# Fitting a minibinder to the strand and helix of a CoA hydrolase

A cysteine sits partway along a beta strand of 1,4-dihydroxy-2-naphthoyl-CoA hydrolase from Prochlorococcus marinus, near a helix bearing phenylalanines and histidines. This enzyme was the target for a 74-residue minibinder.

Target sequence: MNPENWLLLRRVVRFGDTDAAGVMHFHQLFRWCHESWEESLESYGLNPADIFPGSRKSEVTPEVALPIIHCQADFRRPIHTGDALAMELRPERLNPNSFQVHFEFRCEEQIAAHALIRHLAINAQTRHRCALPEGIDRWLEASGVGKIGSI

Starting binder: GDDDDDDSLFFALAVETRKKDSIRFDVYVFFVDSEEEKRRIVRKYSSSGSVVKVARLPFGFFLSFSDLSKLLSS

Here is the predicted structure of the unmutated complex.
Amino acid sequence: MNPENWLLLRRVVRFGDTDAAGVMHFHQLFRWCHESWEESLESYGLNPADIFPGSRKSEVTPEVALPIIHCQADFRRPIHTGDALAMELRPERLNPNSFQVHFEFRCEEQIAAHALIRHLAINAQTRHRCALPEGIDRWLEASGVGKIGSI
Amino acid sequence: GDDDDDDSLFFALAVETRKKDSIRFDVYVFFVDSEEEKRRIVRKYSSSGSVVKVARLPFGFFLSFSDLSKLLSS
């Protein structure tokens, strides 16, 4: 019921996530962002196989694809191997066909980085813009507007 | 149809910009109808003095960013 259950996540930086000096790559940060979004959807109660193609448990490809049309990040502090990160997701509906997720990374209660990933919904076969999948639409509503825990 | 897929493409444009007290990193994902449009966009960002890298994204779901970075770096 509380959106924090699917919008607050934690990760520990492992050496495999970093360069040879033990400092995180920009590219790895975006991977974590996308993974955290997937985890958020699952924690909210969505089945990943209904959203993402290629599940070994499903032969059916989702009708709607969610390509990324923009990513950005600002690093304020280096992120090192062993750092415990608190991540906060802030989803935002942009229009009926697109949304974005803001990601805030904190280490020792200080902002280490901020990132954003923007998605567009398209029909997977025709590649025309289309409405967001129902599950994504519900996740956005529950995350930003209704304060699910207010009952 | 299917013929449109051969001319249409998603690509990623990674732009690293050094600022006075921080480093900004942007990855734009563009959907374009032609290689000429792709080249025009890449040239625009390259002329800004930023470090630019490009990778093709056949479906826009190529979304382990570590996999994208393999295509961009070497």

Every structure and effect on binding described here came from computation, not experiment. Each variant was made from the best design so far, called the reference, and compared with it. The first reference was the starting binder, which the model could not place reliably on the target.

## The binder's second strand, loop and second helix

With Val27Leu/Phe59Trp/Phe61Gln/Leu63Val, the reference was predicted to be roughly matched as a binder. A defined pose did emerge, with binder Leu27, in the second strand, hydrogen bonding through its backbone to target His70 and Cys71. In the loop before the binder's second helix, Trp59 met target Ile122 and Arg127, Gln61 met target Pro53, and Val63 met target Ile68. These contacts brought no clear advantage, and the changes were dropped.

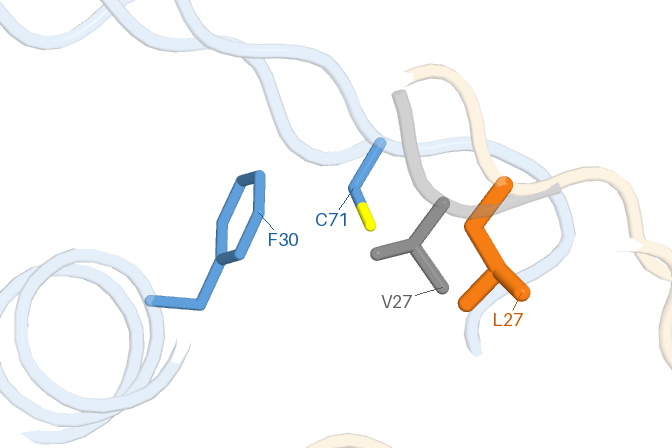
Val27Leu near target Phe30 and Cys71, with the old side chain gray, the new one orange and target residues blue. The close-ups each come from a single predicted structure, whose polar contacts are dashed; the text follows the consensus of the predictions, so the two can differ.

Phe61Leu/Leu63Phe/Phe65Leu on the binder left predicted binding flat. Reshuffling hydrophobic side chains in the loop and second helix produced no dependable pose, so the starting design stayed.

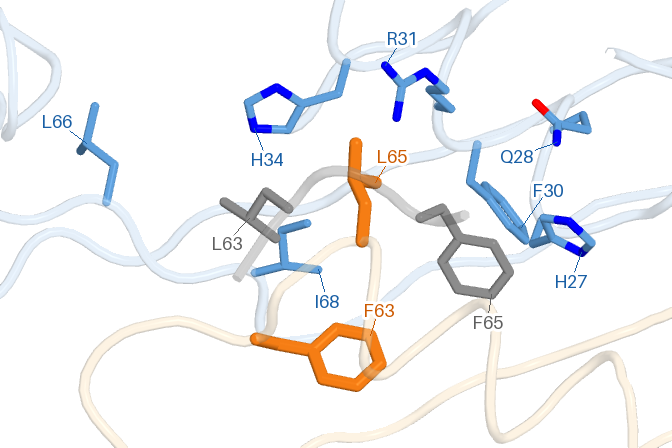
Phe65Leu and Leu63Phe, with target residues including Phe30, Arg31, His34 and Ile68.

The model said Gly60Gln/Ser64Trp/Ser69Asn made little difference to binding. With larger side chains in the same loop and helix, the binder's placement remained uncertain, and none was kept.

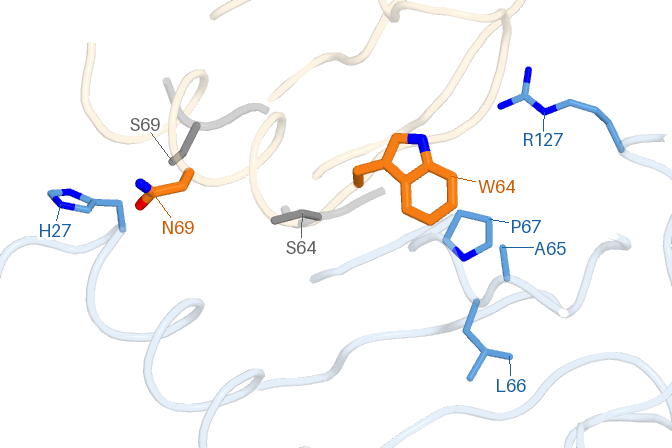
Ser64Trp and Ser69Asn near target His27, Pro67 and Arg127, with the old binder laid onto the new pose.

Here is what Phe25Leu/Arg39Glu/Phe62Leu did: it raised predicted affinity. The binder now settled into place. Its strand residue Leu25 paired backbones with target Ala73 and rested against target Phe26 and Phe30, while its loop residue Leu62 lay on target Pro67 and Ile122. Glu39, in the binder's first helix, had no lasting contact. The smaller leucines may have let the strands come together, though no change was tested alone. This variant became the reference.

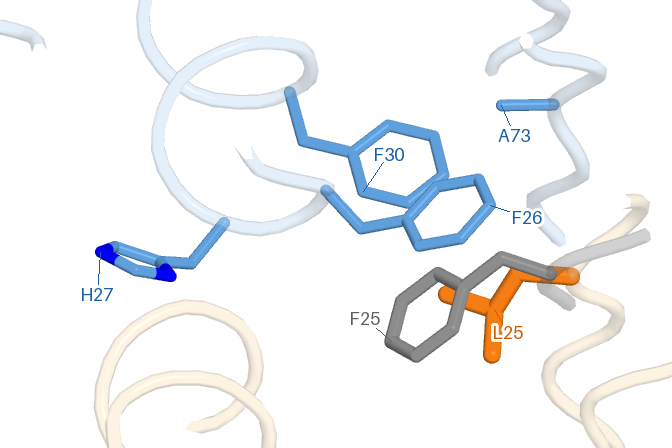
Phe25Leu among target Phe26, His27, Phe30 and Ala73.

## Around the target's helix and Ile68

Ser22Leu/Leu63Met/Leu72Thr/Ser73Arg left the binder's modelled hold looser. Binder Leu22 added target Asp74 to the Arg76 contact that serine had made, but Met63 lost the loop's backbone pairing with target Ile68. In the binder's helix, Thr72 kept target Phe30 and let go of His27, which Arg73, like the serine before it, only grazed. Those losses probably outweighed the gain.

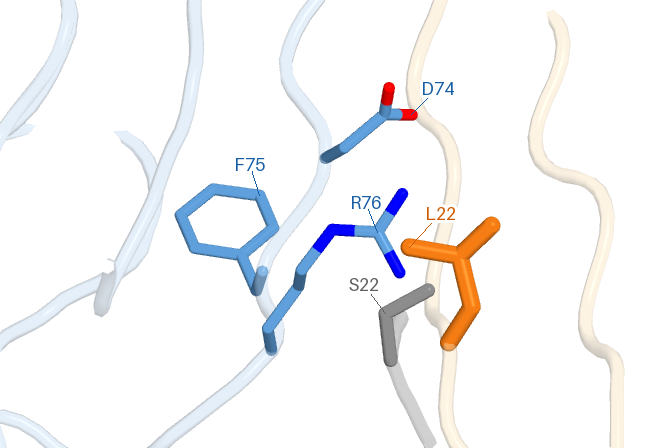
Ser22Leu beside target Asp74, Phe75 and Arg76.

Next to the reference, the Phe61Leu/Leu63Phe/Phe65Leu/Ser69Leu variant was predicted to bind far better. Binder Ser69 had only brushed target His27, whereas leucine lay against both His27 and Arg31. Binder Phe63 preserved the pairing with target Ile68. Binder Leu61 kept target Ile69 but lost Leu120, and binder Leu65 kept target His34 but lost Arg31.

A histidine ring and an arginine's carbon chain both offer surface for a leucine to cover, which makes Leu69 an appealing explanation. The other three changes had done little earlier, but in a binder without a settled pose, so they may have contributed here. All four passed into the new reference.

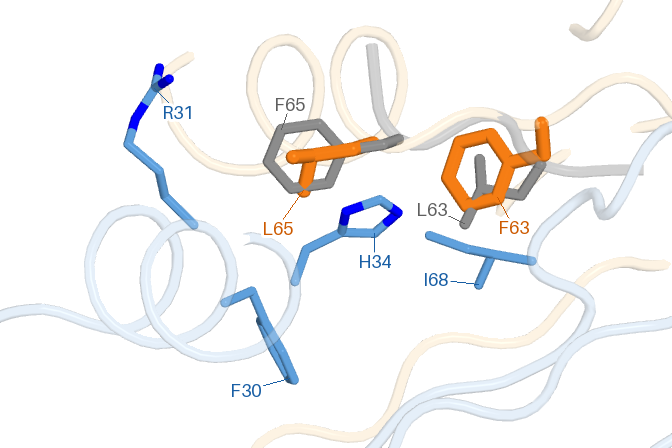
Phe65Leu and Leu63Phe with target Phe30, Arg31, His34 and Ile68.

## Along the paired strands

With Asp7Gly/Ser22Ile/Asp26Glu/Lys44Arg, the prediction was that the reference remained the better binder. Binder Ile22 reached target Asp74 as well as Arg76, position 26 still only skimmed the target strand, and positions 7 and 44 stayed out of contact. The cost may have come from neighbouring binder Arg24, which lost its hydrogen bond and packing with target Gln72.

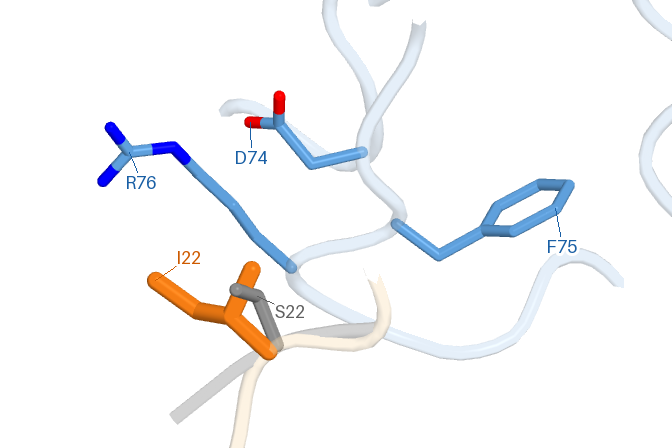
Ser22Ile beside target Asp74, Phe75 and Arg76.

Lys20Gly/Phe30Ile/Ser48Lys on the binder sent computed binding down. None of these positions touched the target consistently before or after, so the effect was presumably indirect. Elsewhere, binder Glu16 and Ile23 came off target Phe26, and binder Lys19 approached the similarly charged target Arg76.

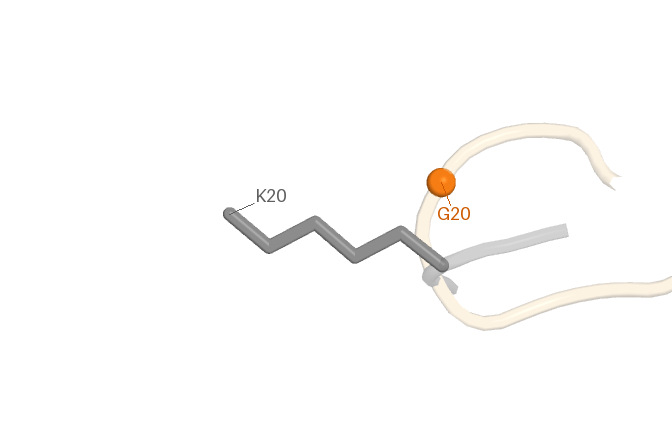
Lys20Gly, with no target residue close enough to draw.

The model said Ile23Ala/Leu25Phe/Ser64Asp weakened the interface. Binder Ile23 had covered target Phe26 and paired backbones with Phe75, and alanine did neither. The pose moved, with binder residue 25 switching its backbone partner from target Ala73 to Phe75. This slip in register brought binder Asp26 near target Asp74, a likely repulsion. Binder position 64 remained marginal.

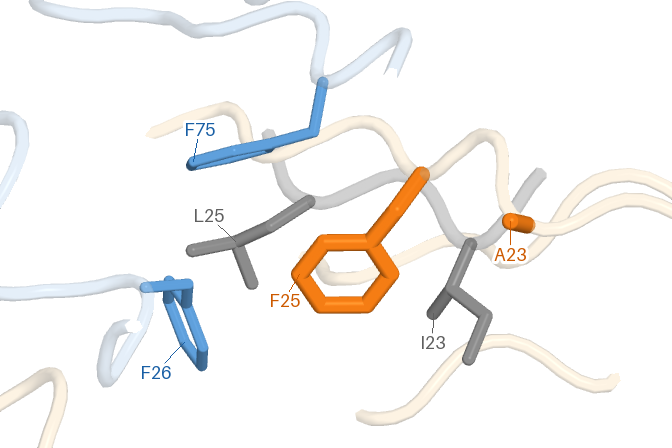
Leu25Phe and Ile23Ala near target Phe26 and Phe75, with the old binder laid onto the new pose.

Here is what Ser8Met/Asp21Gly/Leu25Phe/Phe59Lys did: it lowered predicted affinity. Binder Phe25 kept leucine's contacts and added target Phe75, but Lys59 lost the loop's backbone hydrogen bond to target Arg127, which binder Gly60 picked up. Binder positions 8 and 21 stayed peripheral. The larger ring may have disturbed its surroundings, since binder Glu16 left target Phe26 and binder Ser22 left target Arg76.

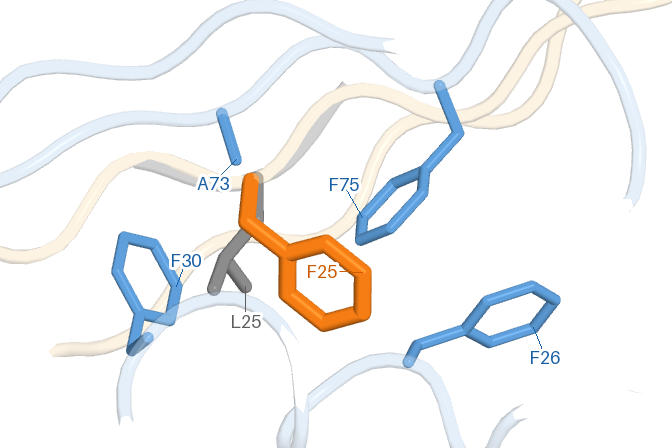
Leu25Phe among target Phe26, Phe30, Ala73 and Phe75.

Ile23Tyr/Val27Leu/Ser64Val/Leu69His left the predicted hold far looser, and no reliable pose survived. In the reference, binder Ile23 and Val27 had paired with target Phe75 and Cys71, while binder Leu69 covered target His27 and Arg31. Enlarging the strand residues and making the helix residue more polar could have upset both surfaces.

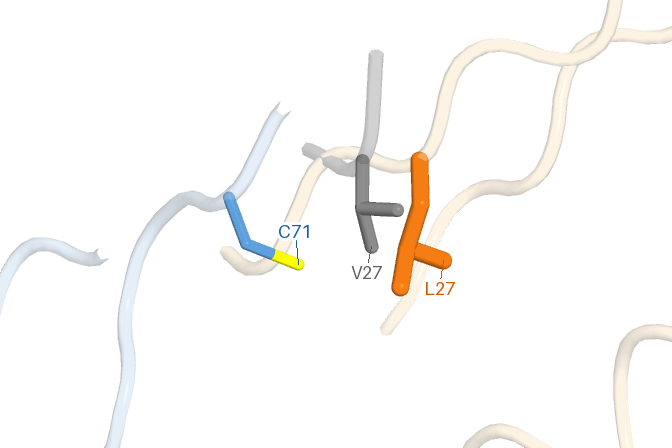
Val27Leu beside target Cys71.

Next to the reference, the Ile23Trp/Asp26Leu/Tyr28Thr/Leu72Tyr variant bound far worse in the model. The strand slipped again. Binder Trp23 left target Phe26 for the stretch from Phe75 to Pro78, binder Leu26 met target Asp74, and binder position 28 moved from target His70 to Gln72. On the binder's helix, Tyr72 lacked leucine's contact with target Phe30. The tryptophan's new packing apparently could not make up for the displacement.

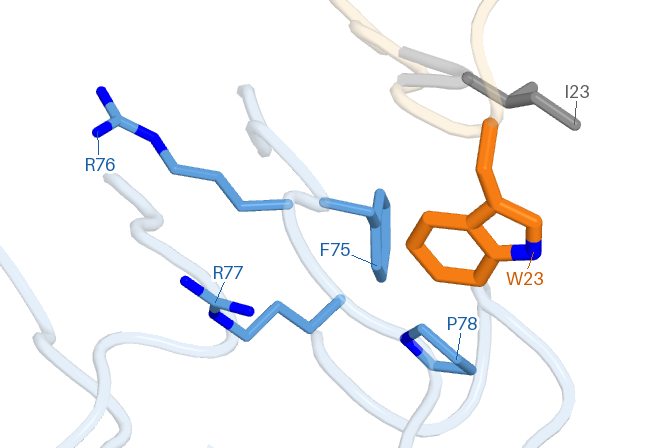
Ile23Trp with target Phe75, Arg76, Arg77 and Pro78, the old binder laid onto the new pose.

With Ser22Gln/Val27Leu/Leu61Tyr, the reference was expected to be much the better binder. The original residues had touched target Arg76, Cys71 and Ile69 respectively, but the variant could not be placed with confidence. Valine generally suits strands better than leucine, yet Leu27 had paired with the target in the first variant, so the blame remains uncertain.

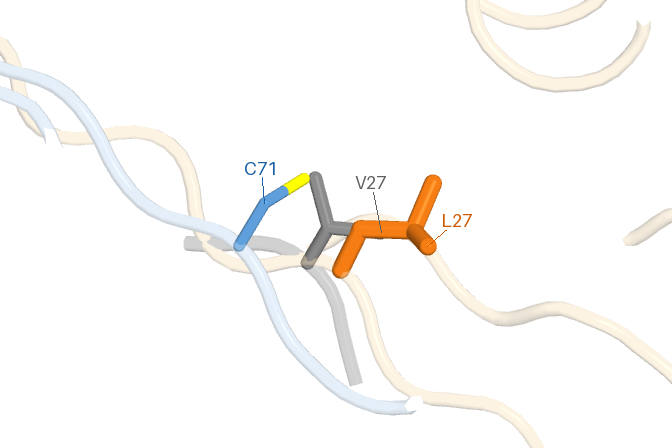
Val27Leu next to target Cys71.

## The loop at target Arg127 and the strand's flanks

Ser8Lys/Ser48Lys/Phe59Lys on the binder kept predicted binding about level, and the reference stayed. None of the lysines made steady contact, and binder position 59 lost its backbone bond to target Arg127. Binder Arg24 also lost its salt bridge to target Asp74, perhaps offset by new hydrogen bonds from binder Asp26 to target His70 and Gln72.

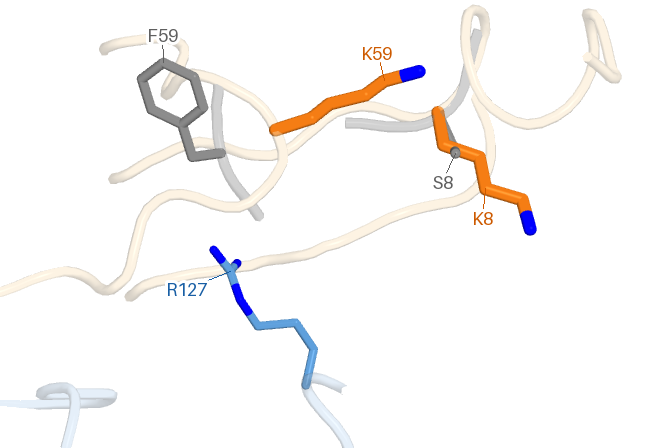
Phe59Lys and Ser8Lys, with target Arg127.

The model said Leu25Phe/Asp33Ser/Leu62Phe/Ser64Thr greatly weakened the interface. Where binder Leu62 had touched target Arg127, phenylalanine also spread over Ala65, Pro67, Ile122 and Ala124. However, binder Phe25 traded target Phe30 for Phe75, and binder Glu16 and Ile23 lost target Phe26. Contacts at binder positions 33 and 64 were unchanged. Broader loop contact seems to have been a poor exchange for packing against the target's helix.

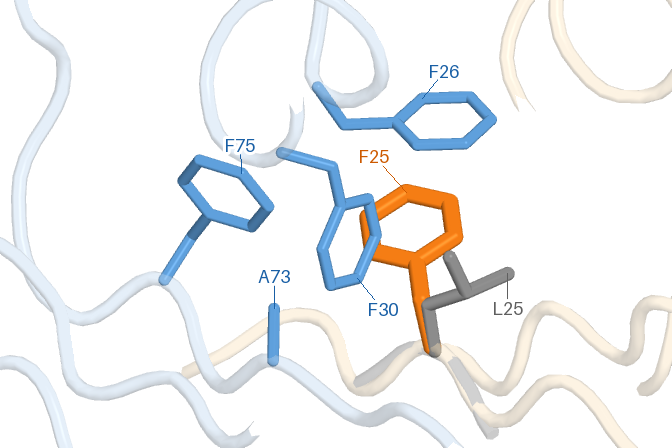
Leu25Phe with target Phe26, Phe30, Ala73 and Phe75.

Here is what Arg24Tyr/Leu62Trp/Phe63Met/Leu65Lys did: it sharply lowered computed affinity, leaving no trustworthy pose. Tyrosine could not replace binder Arg24's salt bridge to target Asp74, and lysine put a charge where binder Leu65 had met target His34. Either could have hurt, as could altering the loop residues that had rested on target Arg127 and Ile68.

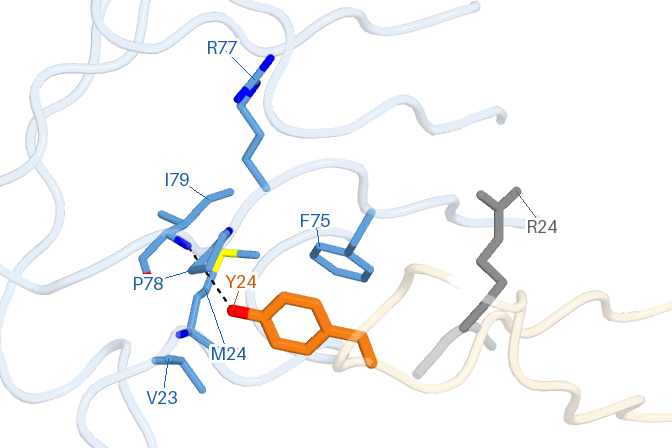
Arg24Tyr near target Met24, Phe75 and Arg77, with the old binder laid onto the new pose.

Ile23Met/Arg24Thr/Leu72Trp left the modelled grip much looser, again without a settled pose. The changes replaced the binder's branched contact with target Phe26 and its charge partner for target Asp74. Tryptophan may also have been too bulky for binder Leu72's place against target Phe26, His27 and Phe30.

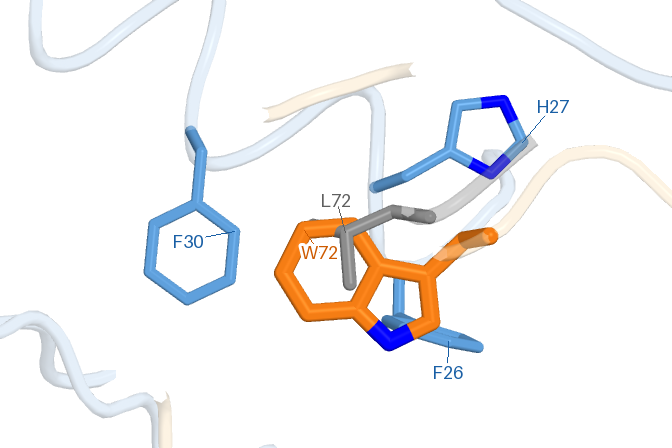
Leu72Trp beside target Phe26, His27 and Phe30.

## The binder's first and second strands

Next to the reference, the Glu16Leu/Val27Ile/Val29Leu/Glu39Arg variant was predicted to bind far worse. Binder positions 16, 27 and 29 still touched target Phe26, Cys71 and Ile69 respectively, and position 39 still had no steady contact. Binder Ile23 and Leu25 did lose target Phe26, but the contacts do not readily explain so large a drop.

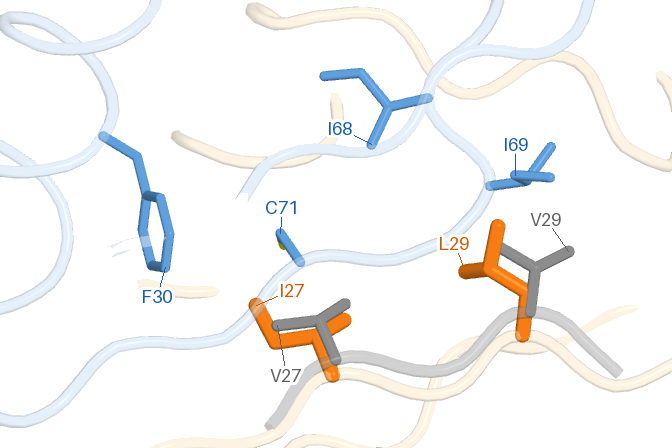
Val27Ile and Val29Leu with target Phe30, Ile68, Ile69 and Cys71.

With Gly1Ser/Thr17Ser/Asp26Glu/Phe59Asn, the reference was slightly outperformed in predicted binding. The longer binder Glu26 lay against target Gln72, which aspartate had only brushed, while binder Arg24 released it. Binder Asn59 kept the backbone bond to target Arg127, and neither new serine made steady contact. Binder Leu65 regained target Arg31, and binder Leu25 lost target Phe26. Asp26Glu had also appeared in a losing variant, so the small gain has no clear single cause. All four changes were kept.

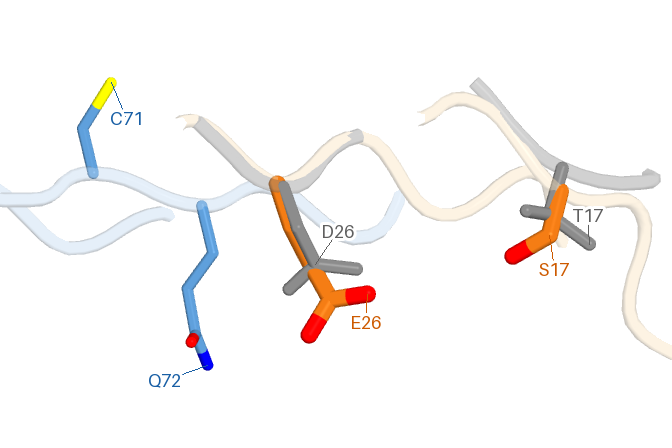
Asp26Glu and Thr17Ser, with target Cys71 and Gln72.

## The whole interface

That last variant was the best overall, with a confidently modelled interface and far better predicted binding than the start. It combined Phe25Leu/Arg39Glu/Phe62Leu, Phe61Leu/Leu63Phe/Phe65Leu/Ser69Leu and Gly1Ser/Thr17Ser/Asp26Glu/Phe59Asn.

Final binder: SDDDDDDSLFFALAVESRKKDSIRLEVYVFFVDSEEEKERIVRKYSSSGSVVKVARLPNGLLFSLSDLLKLLSS

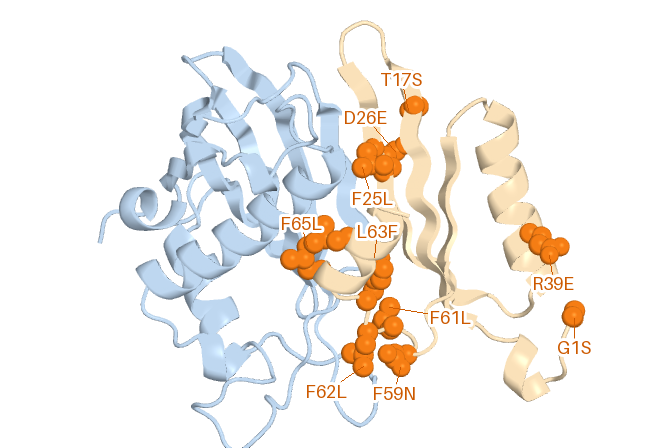
The final complex, with the target pale blue, the binder pale orange and side chains that differ from the start as orange spheres.

For this target, the predictions favor a binder strand paired in register, with Ile23, Leu25 and Val27 opposite target Phe75, Ala73 and Cys71. Modest aliphatic side chains suit those binder positions, alongside a positive residue at 24 for target Asp74. In the binder's loop, they favor Phe63 pairing with target Ile68, and leucines at 61 and 62 near target Ile122 and Arg127, while binder position 59 need not be aromatic. On the binder's helix, leucines at 65, 68, 69 and 72 cover target His27, Phe30, Arg31 and His34.

Because changes came in groups, the warnings are inferences. The predictions disfavor aromatic residues at binder positions 23, 25 and 72, trimming 23 to alanine, removing the charge at 24, and putting polar residues on the helix's leucine face. Extra bulk often found new contacts, but did not pay when the strand slipped or lost its packing against the target's helix.